Biochemist: The target is the ferredoxin subunit of a non-heme iron oxygenase from Alicyclobacillaceae: MTWIPIGKETEVPLAEMKRFTVEDTDIAVYHLNKGWYASIDLCTHQDCSLVEGEIENEEIVCPCHGGAFNIVTGKATRMPCVAPVETFPIRVVNGLIEVDFT

The starting nanobody, numbered sequentially along its chain, is: QVQLVESGGGLAKPGGSLRLSCVATGTISRYSVMGWYRQAPGKDRELVAEIWPTGSTDYADSVKGRFTISRDDAKNAVYLQMSDLKSEDTAVYYCNIVESVGDYEDGSLEDYWGQGTRVTVSS

Predicted starting complex, target first:
Amino acid sequence: MTWIPIGKETEVPLAEMKRFTVEDTDIAVYHLNKGWYASIDLCTHQDCSLVEGEIENEEIVCPCHGGAFNIVTGKATRMPCVAPVETFPIRVVNGLIEVDFT
Amino acid sequence: QVQLVESGGGLAKPGGSLRLSCVATGTISRYSVMGWYRQAPGKDRELVAEIWPTGSTDYADSVKGRFTISRDDAKNAVYLQMSDLKSEDTAVYYCNIVESVGDYEDGSLEDYWGQGTRVTVSS
């Protein structure tokens, strides 16, 4: 495991999300009541940014065609999205957001 | 153990430039957060600039547009280019490097500080 610091926890308040670029890959970081989650930012249905959509409970609604994914699992939950999005381990240590790409 | 060695401080005139350097002895992860802090007489230490492993940078509002942080991971170095210096920039400048250690369930940070280099801006 290789934990990469990407930003401060204060950059993503509760119930919000933010895009971070890590090694030329855009990821979405979500701060939910249950904890912190990370996925690829690019929707698998189209080239849309998930952070530009809306969080509905534990789902992220893609802004382009209204498809959705479960934020915790990455599984597609609403058509037209079918293929899952990749998720990444994420943690907060002493106020720093860290993601594992390995 | 890791030691940080700062250099490049000194006396400057208003509107002048200085370049601070900080080199770490030993091995530092390329996944470290590197930064510069400063402490003026009678004030608390404050963040000046930081640079993340992602290449992202943050600056204090008071130095935006005048200071530039950069890093050279091959040399274990972080730099602060200071331009358009003002008397308010007079302080001791400290290098800081933070790296993550430990496994998923037991993560922690190693926090390294330099001894400081003085910058004095006066006419």
């Amino acid at each position: 495991m290789t934990w990469i610091p990407i930003g401060k926890e204060t950059e993503v308040p509760l119930a919000e999300m933010k895009r971070f670029t890590v090694e030329d890959t855009d990821i979405a970081v979500y701060h939910l009541n249950k904890g912190w989650y990370a996925s690829i930012d690019l929707c698998t249905h189209q080239d849309c940014s998930l952070v530009e959509g809306e969080i509905e409970n534990e789902e992220i609604v893609c802004p382009c065609h209204g498809g959705a994914f479960n934020i915790v699992t990455g599984k597609a939950t609403r058509m037209p999205c079918v293929a899952p999005v990749e998720t990444f381990p994420i943690r907060v240590v002493n106020g720093l957001i860290e993601v594992d790409f390995t | 153990q890791v030691q940080l060695v700062e250099s490049g401080g000194g006396l400057a005139k208003p509107g002048g430039s200085l370049r601070l350097s900080c080199v770490a002895t030993g091995t530092i992860s390329r996944y470290s957060v590197m930064g510069w802090y400063r402490q003026a007489p009678g004030k608390d230490r404050e963040l000046v600039a930081e640079i993340w492993p992602t290449g992202s940078t943050d600056y204090a509002d008071s130095v935006k547009g005048r200071f530039t942080i950069s890093r050279d991971d091959a040399k274990n170095a972080v730099y602060l280019q200071m331009s358009d210096l003002k008397s308010e920039d007079t302080a001791v400048y400290y290098c800081n490097i933070v790296e993550s250690v430990g496994d998923y369930e037991d993560g922690s940070l190693e926090d390294y500080w330099g001894q400081g280099t003085r910058v004095t801006v006066s006419s």

Structural biologist: All the structures and outcomes here are computational predictions, with nothing measured.

Biochemist: Is predicted binding impaired by Tyr31Asp with Thr54Gln?

Structural biologist: Yes, severely. In the starting nanobody, Tyr31 in CDR1 rests on target Thr2 and Ile4 and hydrogen-bonds to Glu23, while Thr54 in CDR2 touches target Ile6. The mutant has no reliable docking arrangement. Aspartate near Glu23 might be repelled, but either change could be responsible.

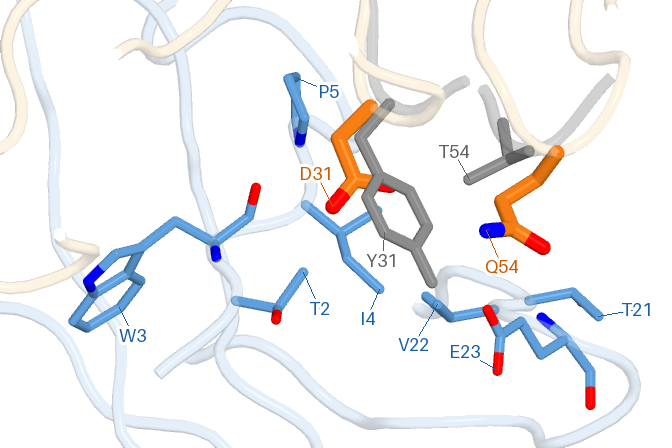
Tyr31Asp and Thr54Gln overlaid on the earlier pose near target Thr2, Ile4 and Glu23, with old side chains gray, new ones orange and target residues blue. Dashes in these pictures mark polar contacts in a single prediction; only those that persist from model to model count as bonds in the text.

Biochemist: What is the predicted consequence of Tyr31Leu with Ser100Asn?

Structural biologist: Decline. It is steep, and the placement becomes uncertain. Leucine cannot supply tyrosine's hydrogen bond, and asparagine may not fit where CDR3's Ser100 bonds to target Arg91 and Glu98. Their effects can't be separated.

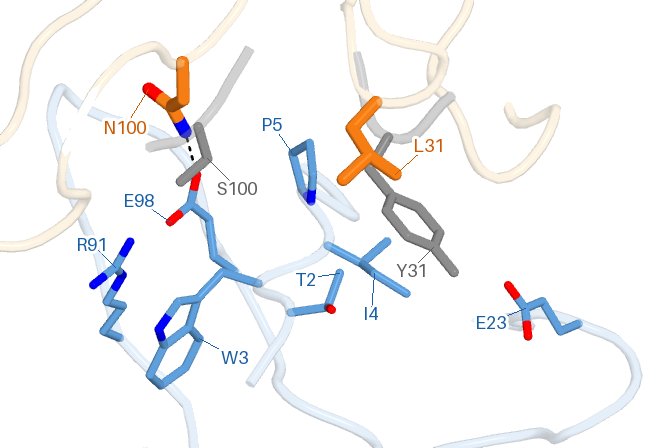
Tyr31Leu and Ser100Asn with target Ile4, Glu23, Arg91 and Glu98.

Biochemist: Verdict on Pro53Glu with Thr54Val?

Structural biologist: Very detrimental to predicted binding. These CDR2 positions originally lie against target Pro5 and Ile6, but the mutant finds no dependable fit. Replacing a rigid proline with a charge beside nonpolar residues is plausibly costly, though valine may contribute.

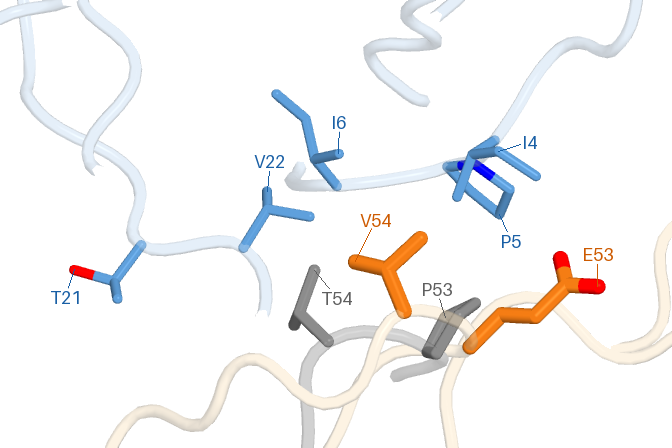
Pro53Glu and Thr54Val with target Pro5 and Ile6.

Biochemist: Does Tyr31Gln with Thr54Ala improve predicted binding?

Structural biologist: No, it makes it much worse, leaving no trustworthy model of the complex. Glutamine can hydrogen-bond but lacks a ring to cover target Thr2 and Ile4, and alanine offers Ile6 less surface. Either loss could matter.

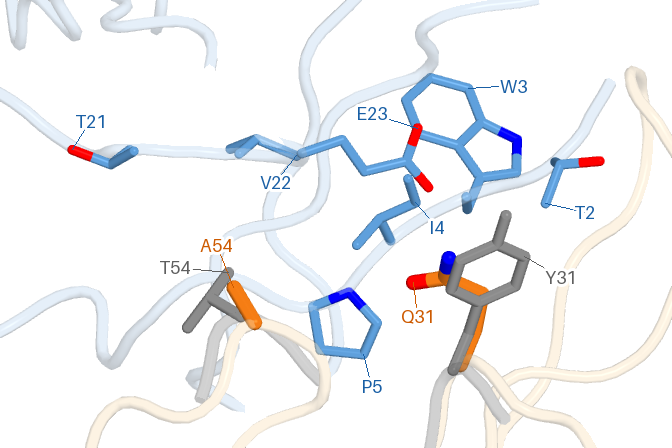
Tyr31Gln and Thr54Ala overlaid on the earlier pose near target Thr2, Ile4 and Glu23.

Biochemist: Is Arg30Glu predicted to bind more strongly or more weakly?

Structural biologist: Neither; about equally. Arg30 in CDR1 forms a salt bridge with target Glu23, whereas glutamate makes no lasting contact. That bridge appears dispensable, but with no gain, arginine stays.

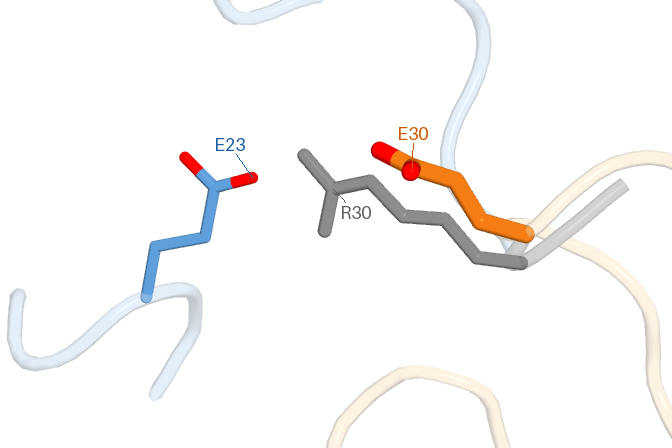
Arg30Glu with target Glu23.

Biochemist: Relative to the best design so far, is Glu50Asp a tighter or a looser binder?

Structural biologist: Neither; predicted affinity is similar. Both acids at this CDR2 position form a salt bridge with target Lys8, whose flexibility probably accommodates the shorter one. Glutamate stays.

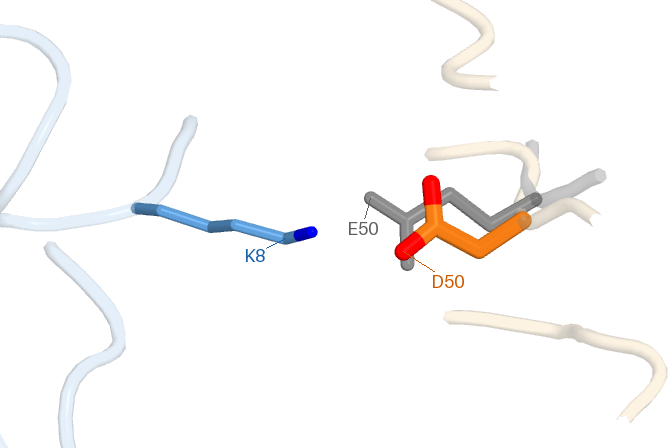
Glu50Asp with target Lys8.

Biochemist: Does Ser100Arg impair binding in the model?

Structural biologist: Yes, badly. Serine's small hydroxyl bonds to target Arg91 and Glu98, while the mutant can't be placed convincingly. Arginine could in principle pair with Glu98, but its bulk and its charge near Arg91 probably outweigh that.

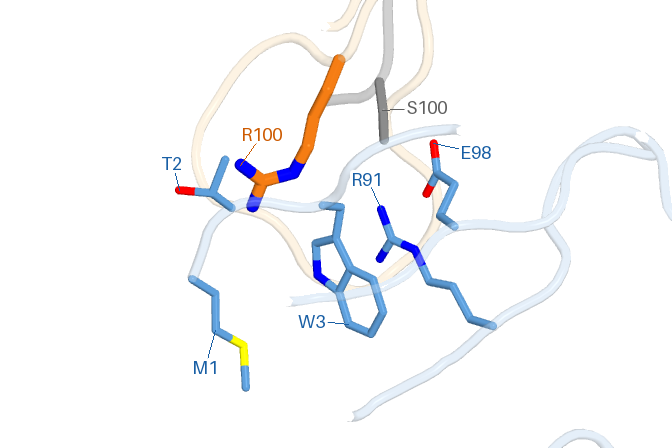
Ser100Arg with target Arg91 and Glu98.

Biochemist: A verdict on the computed effect of Trp52Phe?

Structural biologist: Improvement. The smaller CDR2 ring keeps tryptophan's packing on target Pro5, Ile6, Gly7 and Leu96 but releases Lys8. The nanobody's Asp58 now forms a salt bridge with Lys8 and no longer sits close to the like-charged Glu11, while its Thr54 reaches target Val22. Less bulk seems to let the loop settle better. This becomes the best design so far.

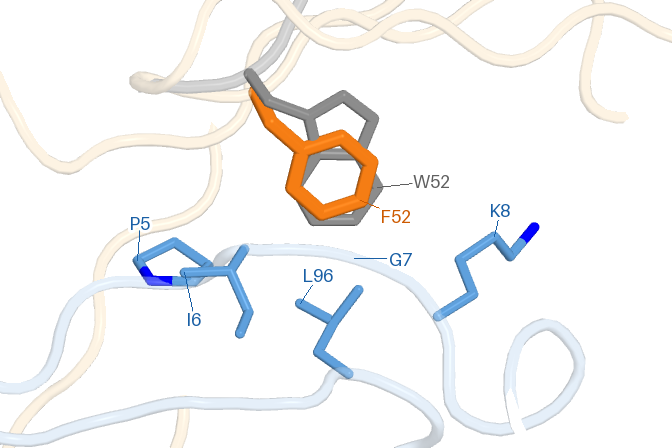
Trp52Phe with target Pro5, Ile6, Gly7, Lys8 and Leu96.

Biochemist: What's the verdict on Leu109Gln?

Structural biologist: Neutral, by prediction. Leu109 in CDR3 lies against target Val93, Asn94 and Leu96. Glutamine gives up Leu96 but hydrogen-bonds to Asn94, Glu98 and the Val93 backbone, while the nanobody's Thr54 loses target Val22. The gains and losses apparently cancel, so leucine stays.

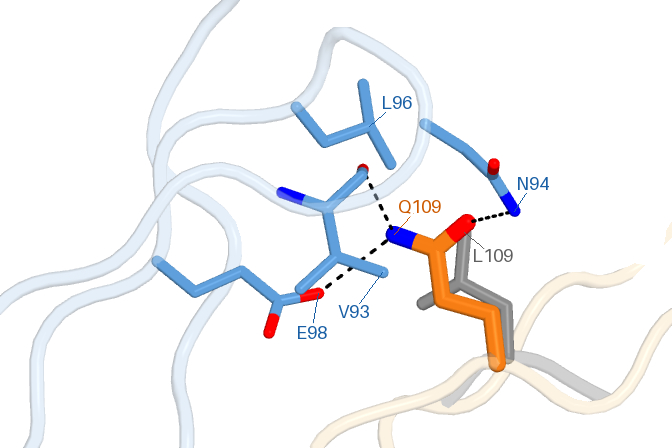
Leu109Gln with target Val93, Asn94, Leu96 and Glu98.

Biochemist: Is Tyr31Arg expected to improve binding?

Structural biologist: No, it is far worse, with no credible docking. Although arginine could complement target Glu23, this change alone is enough to unsettle the complex. Tyrosine's flat ring on target Thr2 and Ile4 probably matters, which also fits the earlier replacements.

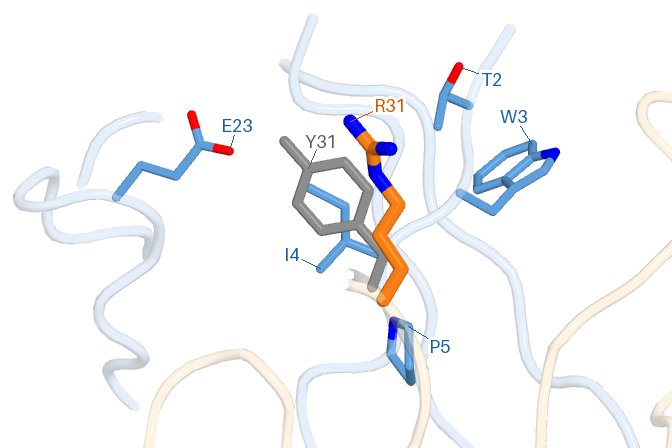
Tyr31Arg with target Thr2, Ile4 and Glu23.

Biochemist: Stronger or weaker predicted binding for Thr54Phe with Ser56Asn?

Structural biologist: Stronger. Position 54 trades threonine's contact with target Ile6 for a ring spanning Ile4, Val22 and Glu23. Nearby in CDR2, Ser56 has no steady partner, but asparagine hydrogen-bonds to target Glu11 and the Ile6 backbone. The nanobody's Asp58 also packs against target Lys8, although its Asp103 loses a backbone bond to Arg91. Either change could drive the gain, and both carry forward.

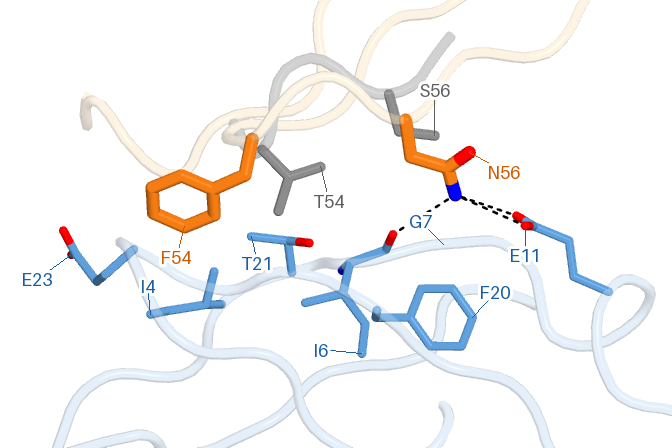
Thr54Phe and Ser56Asn with target Ile4, Ile6, Glu11 and Glu23.

Biochemist: Is Leu109Ile tighter or looser than the best design so far?

Structural biologist: Neither; computed affinity is about level. Isoleucine only grazes target Asn94, giving up leucine's packing. The nanobody's Gly107 gains a backbone bond to Asn94, while its Phe52 loses a contact it had regained with Lys8. Position 109 seems tolerant, and leucine remains.

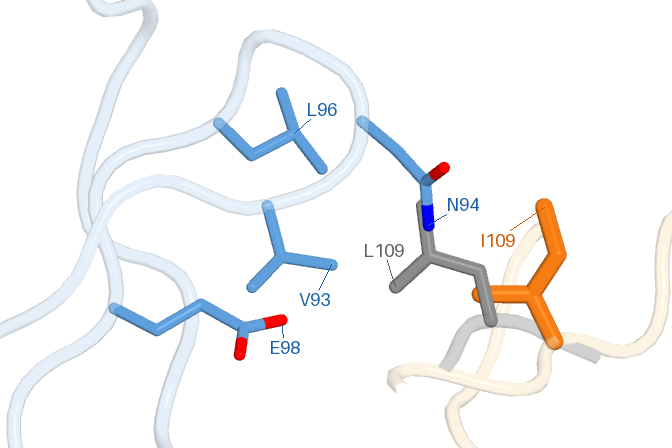
Leu109Ile with target Val93, Asn94 and Leu96.

Biochemist: Is predicted binding impaired by Val98Tyr?

Structural biologist: Not at all; it's enhanced. Valine at this CDR3 position has no consistent contact, whereas tyrosine reaches target Leu96, and the nanobody's Gly107 bonds through its backbone to Asn94. Covering that leucine probably outweighs the packing lost by Pro53, Phe54 and Leu109 on target Pro5, Ile4 and Val93, respectively. Tyr98 is kept.

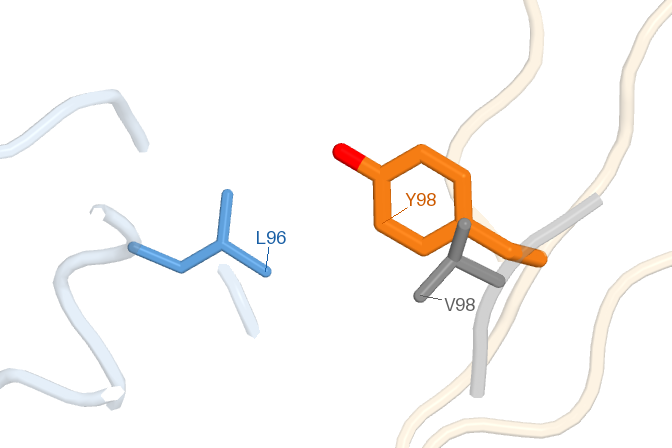
Val98Tyr with target Leu96.

Biochemist: How would you sum up the prediction for Phe52Tyr?

Structural biologist: Decline. The ring keeps its other contacts, but both it and the nanobody's Glu50 stop packing against target Lys8. Pro53 and Phe54 regain target Pro5 and Ile4, evidently without compensating. Since tryptophan also fares worse, the site may suit a compact, wholly nonpolar ring. Phenylalanine stays.

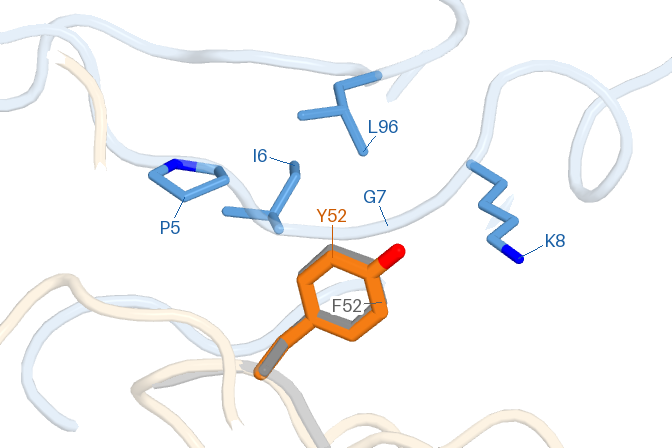
Phe52Tyr with target Pro5, Ile6, Gly7, Lys8 and Leu96.

Biochemist: Your verdict on Asp103Ala with Glu105Lys?

Structural biologist: Neutral for modelled binding. In CDR3, Asp103 only brushes target Met1, and alanine has no steady contact. Glu105 bonds through its backbone to target Arg91, which lysine scarcely touches, while the nanobody's Phe54 regains target Ile4. Neither acid looks essential, but the changes aren't adopted.

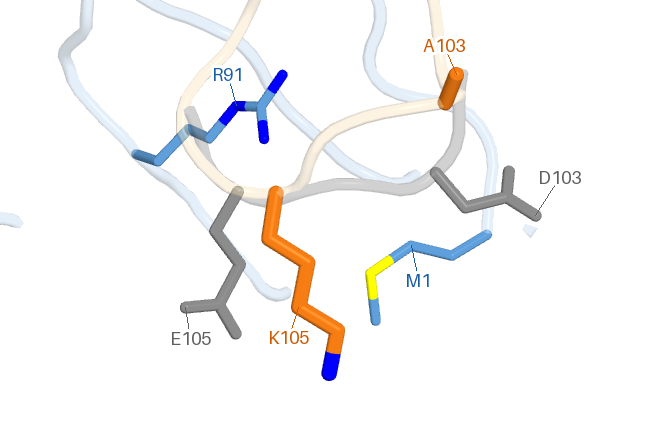
Asp103Ala and Glu105Lys with target Met1 and Arg91.

Biochemist: Does Asn56Gln improve the computed binding?

Structural biologist: No, it makes it far worse. Glutamine still bonds to target Glu11 and adds packing there and on Phe20, but loses the bond to the Ile6 backbone. The extra methylene probably misplaces the amide, though the contacts don't fully explain so large a drop. Asparagine stays.

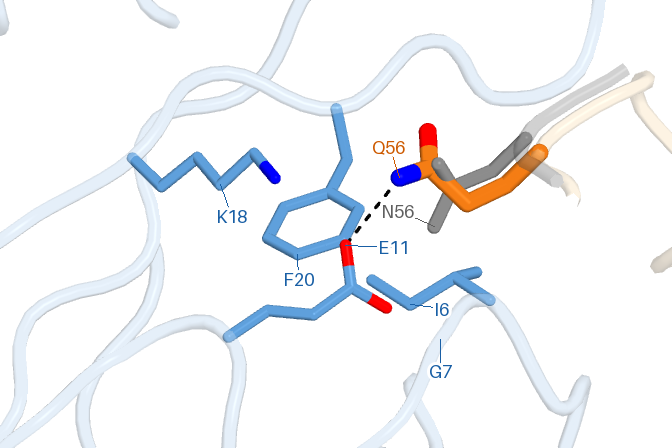
Asn56Gln with target Ile6, Glu11 and Phe20.

Biochemist: Is the Phe54Leu and Asn56Arg mutant predicted to be stronger or weaker?

Structural biologist: Much weaker. Leucine keeps the contacts with target Val22 and Glu23 and adds Ile4. Arginine retains the Ile6 backbone bond, forms a salt bridge with Glu11 and touches Phe20, but approaches the positive target Lys18. Elsewhere, the nanobody's Arg30 and Tyr31 lose their bonds to Glu23, and its Asp58 nears the negative Glu11. A long side chain at 56 may shift the binder, although leucine could share the blame.

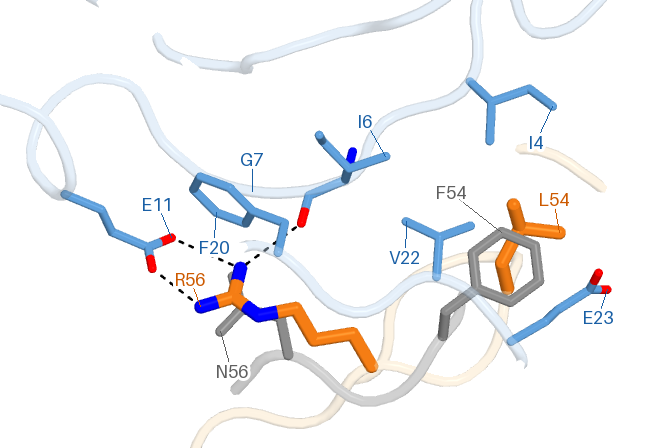
Phe54Leu and Asn56Arg with target Ile6, Glu11, Phe20, Val22 and Glu23.

Biochemist: Which design is best overall?

Structural biologist: The one carrying Trp52Phe, Thr54Phe, Ser56Asn and Val98Tyr, which has a confidently modelled interface and is predicted to bind far better than the start.

Its sequence is: QVQLVESGGGLAKPGGSLRLSCVATGTISRYSVMGWYRQAPGKDRELVAEIFPFGNTDYADSVKGRFTISRDDAKNAVYLQMSDLKSEDTAVYYCNIYESVGDYEDGSLEDYWGQGTRVTVSS

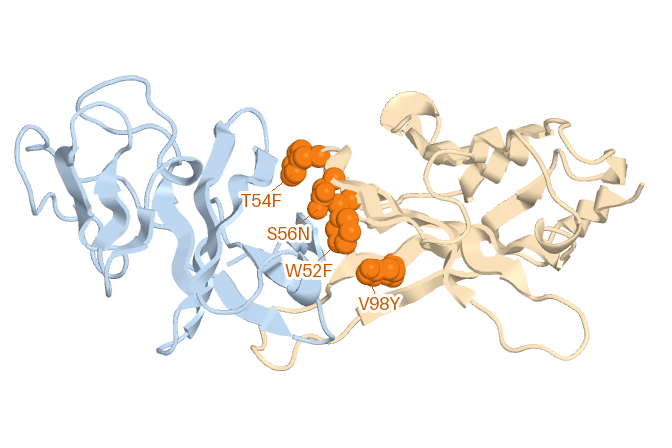
The final complex, with the target pale blue, the nanobody pale orange and side chains differing from the start as orange spheres.

Biochemist: What does this target want from a binder?

Structural biologist: The predictions favor aromatic cover for its exposed strands: the binder's Tyr31 on target Thr2 and Ile4, Phe52 across Pro5 to Lys8, and Tyr98 on Leu96. Phe54 on target Val22 and Glu23 is favored together with Asn56.

They also favor short polar side chains, with the binder's Asn56 bridging target Glu11 and the Ile6 backbone, and Ser100 bonding to Glu98. Acids at binder positions 50 and 58 complement target Lys8, while positions 30, 103, 105 and 109 tolerate the changes tried.

They argue against removing the ring at 31, enlarging the one at 52 beyond phenylalanine, or lengthening the side chains at 56 and 100, even where an opposite charge lies nearby.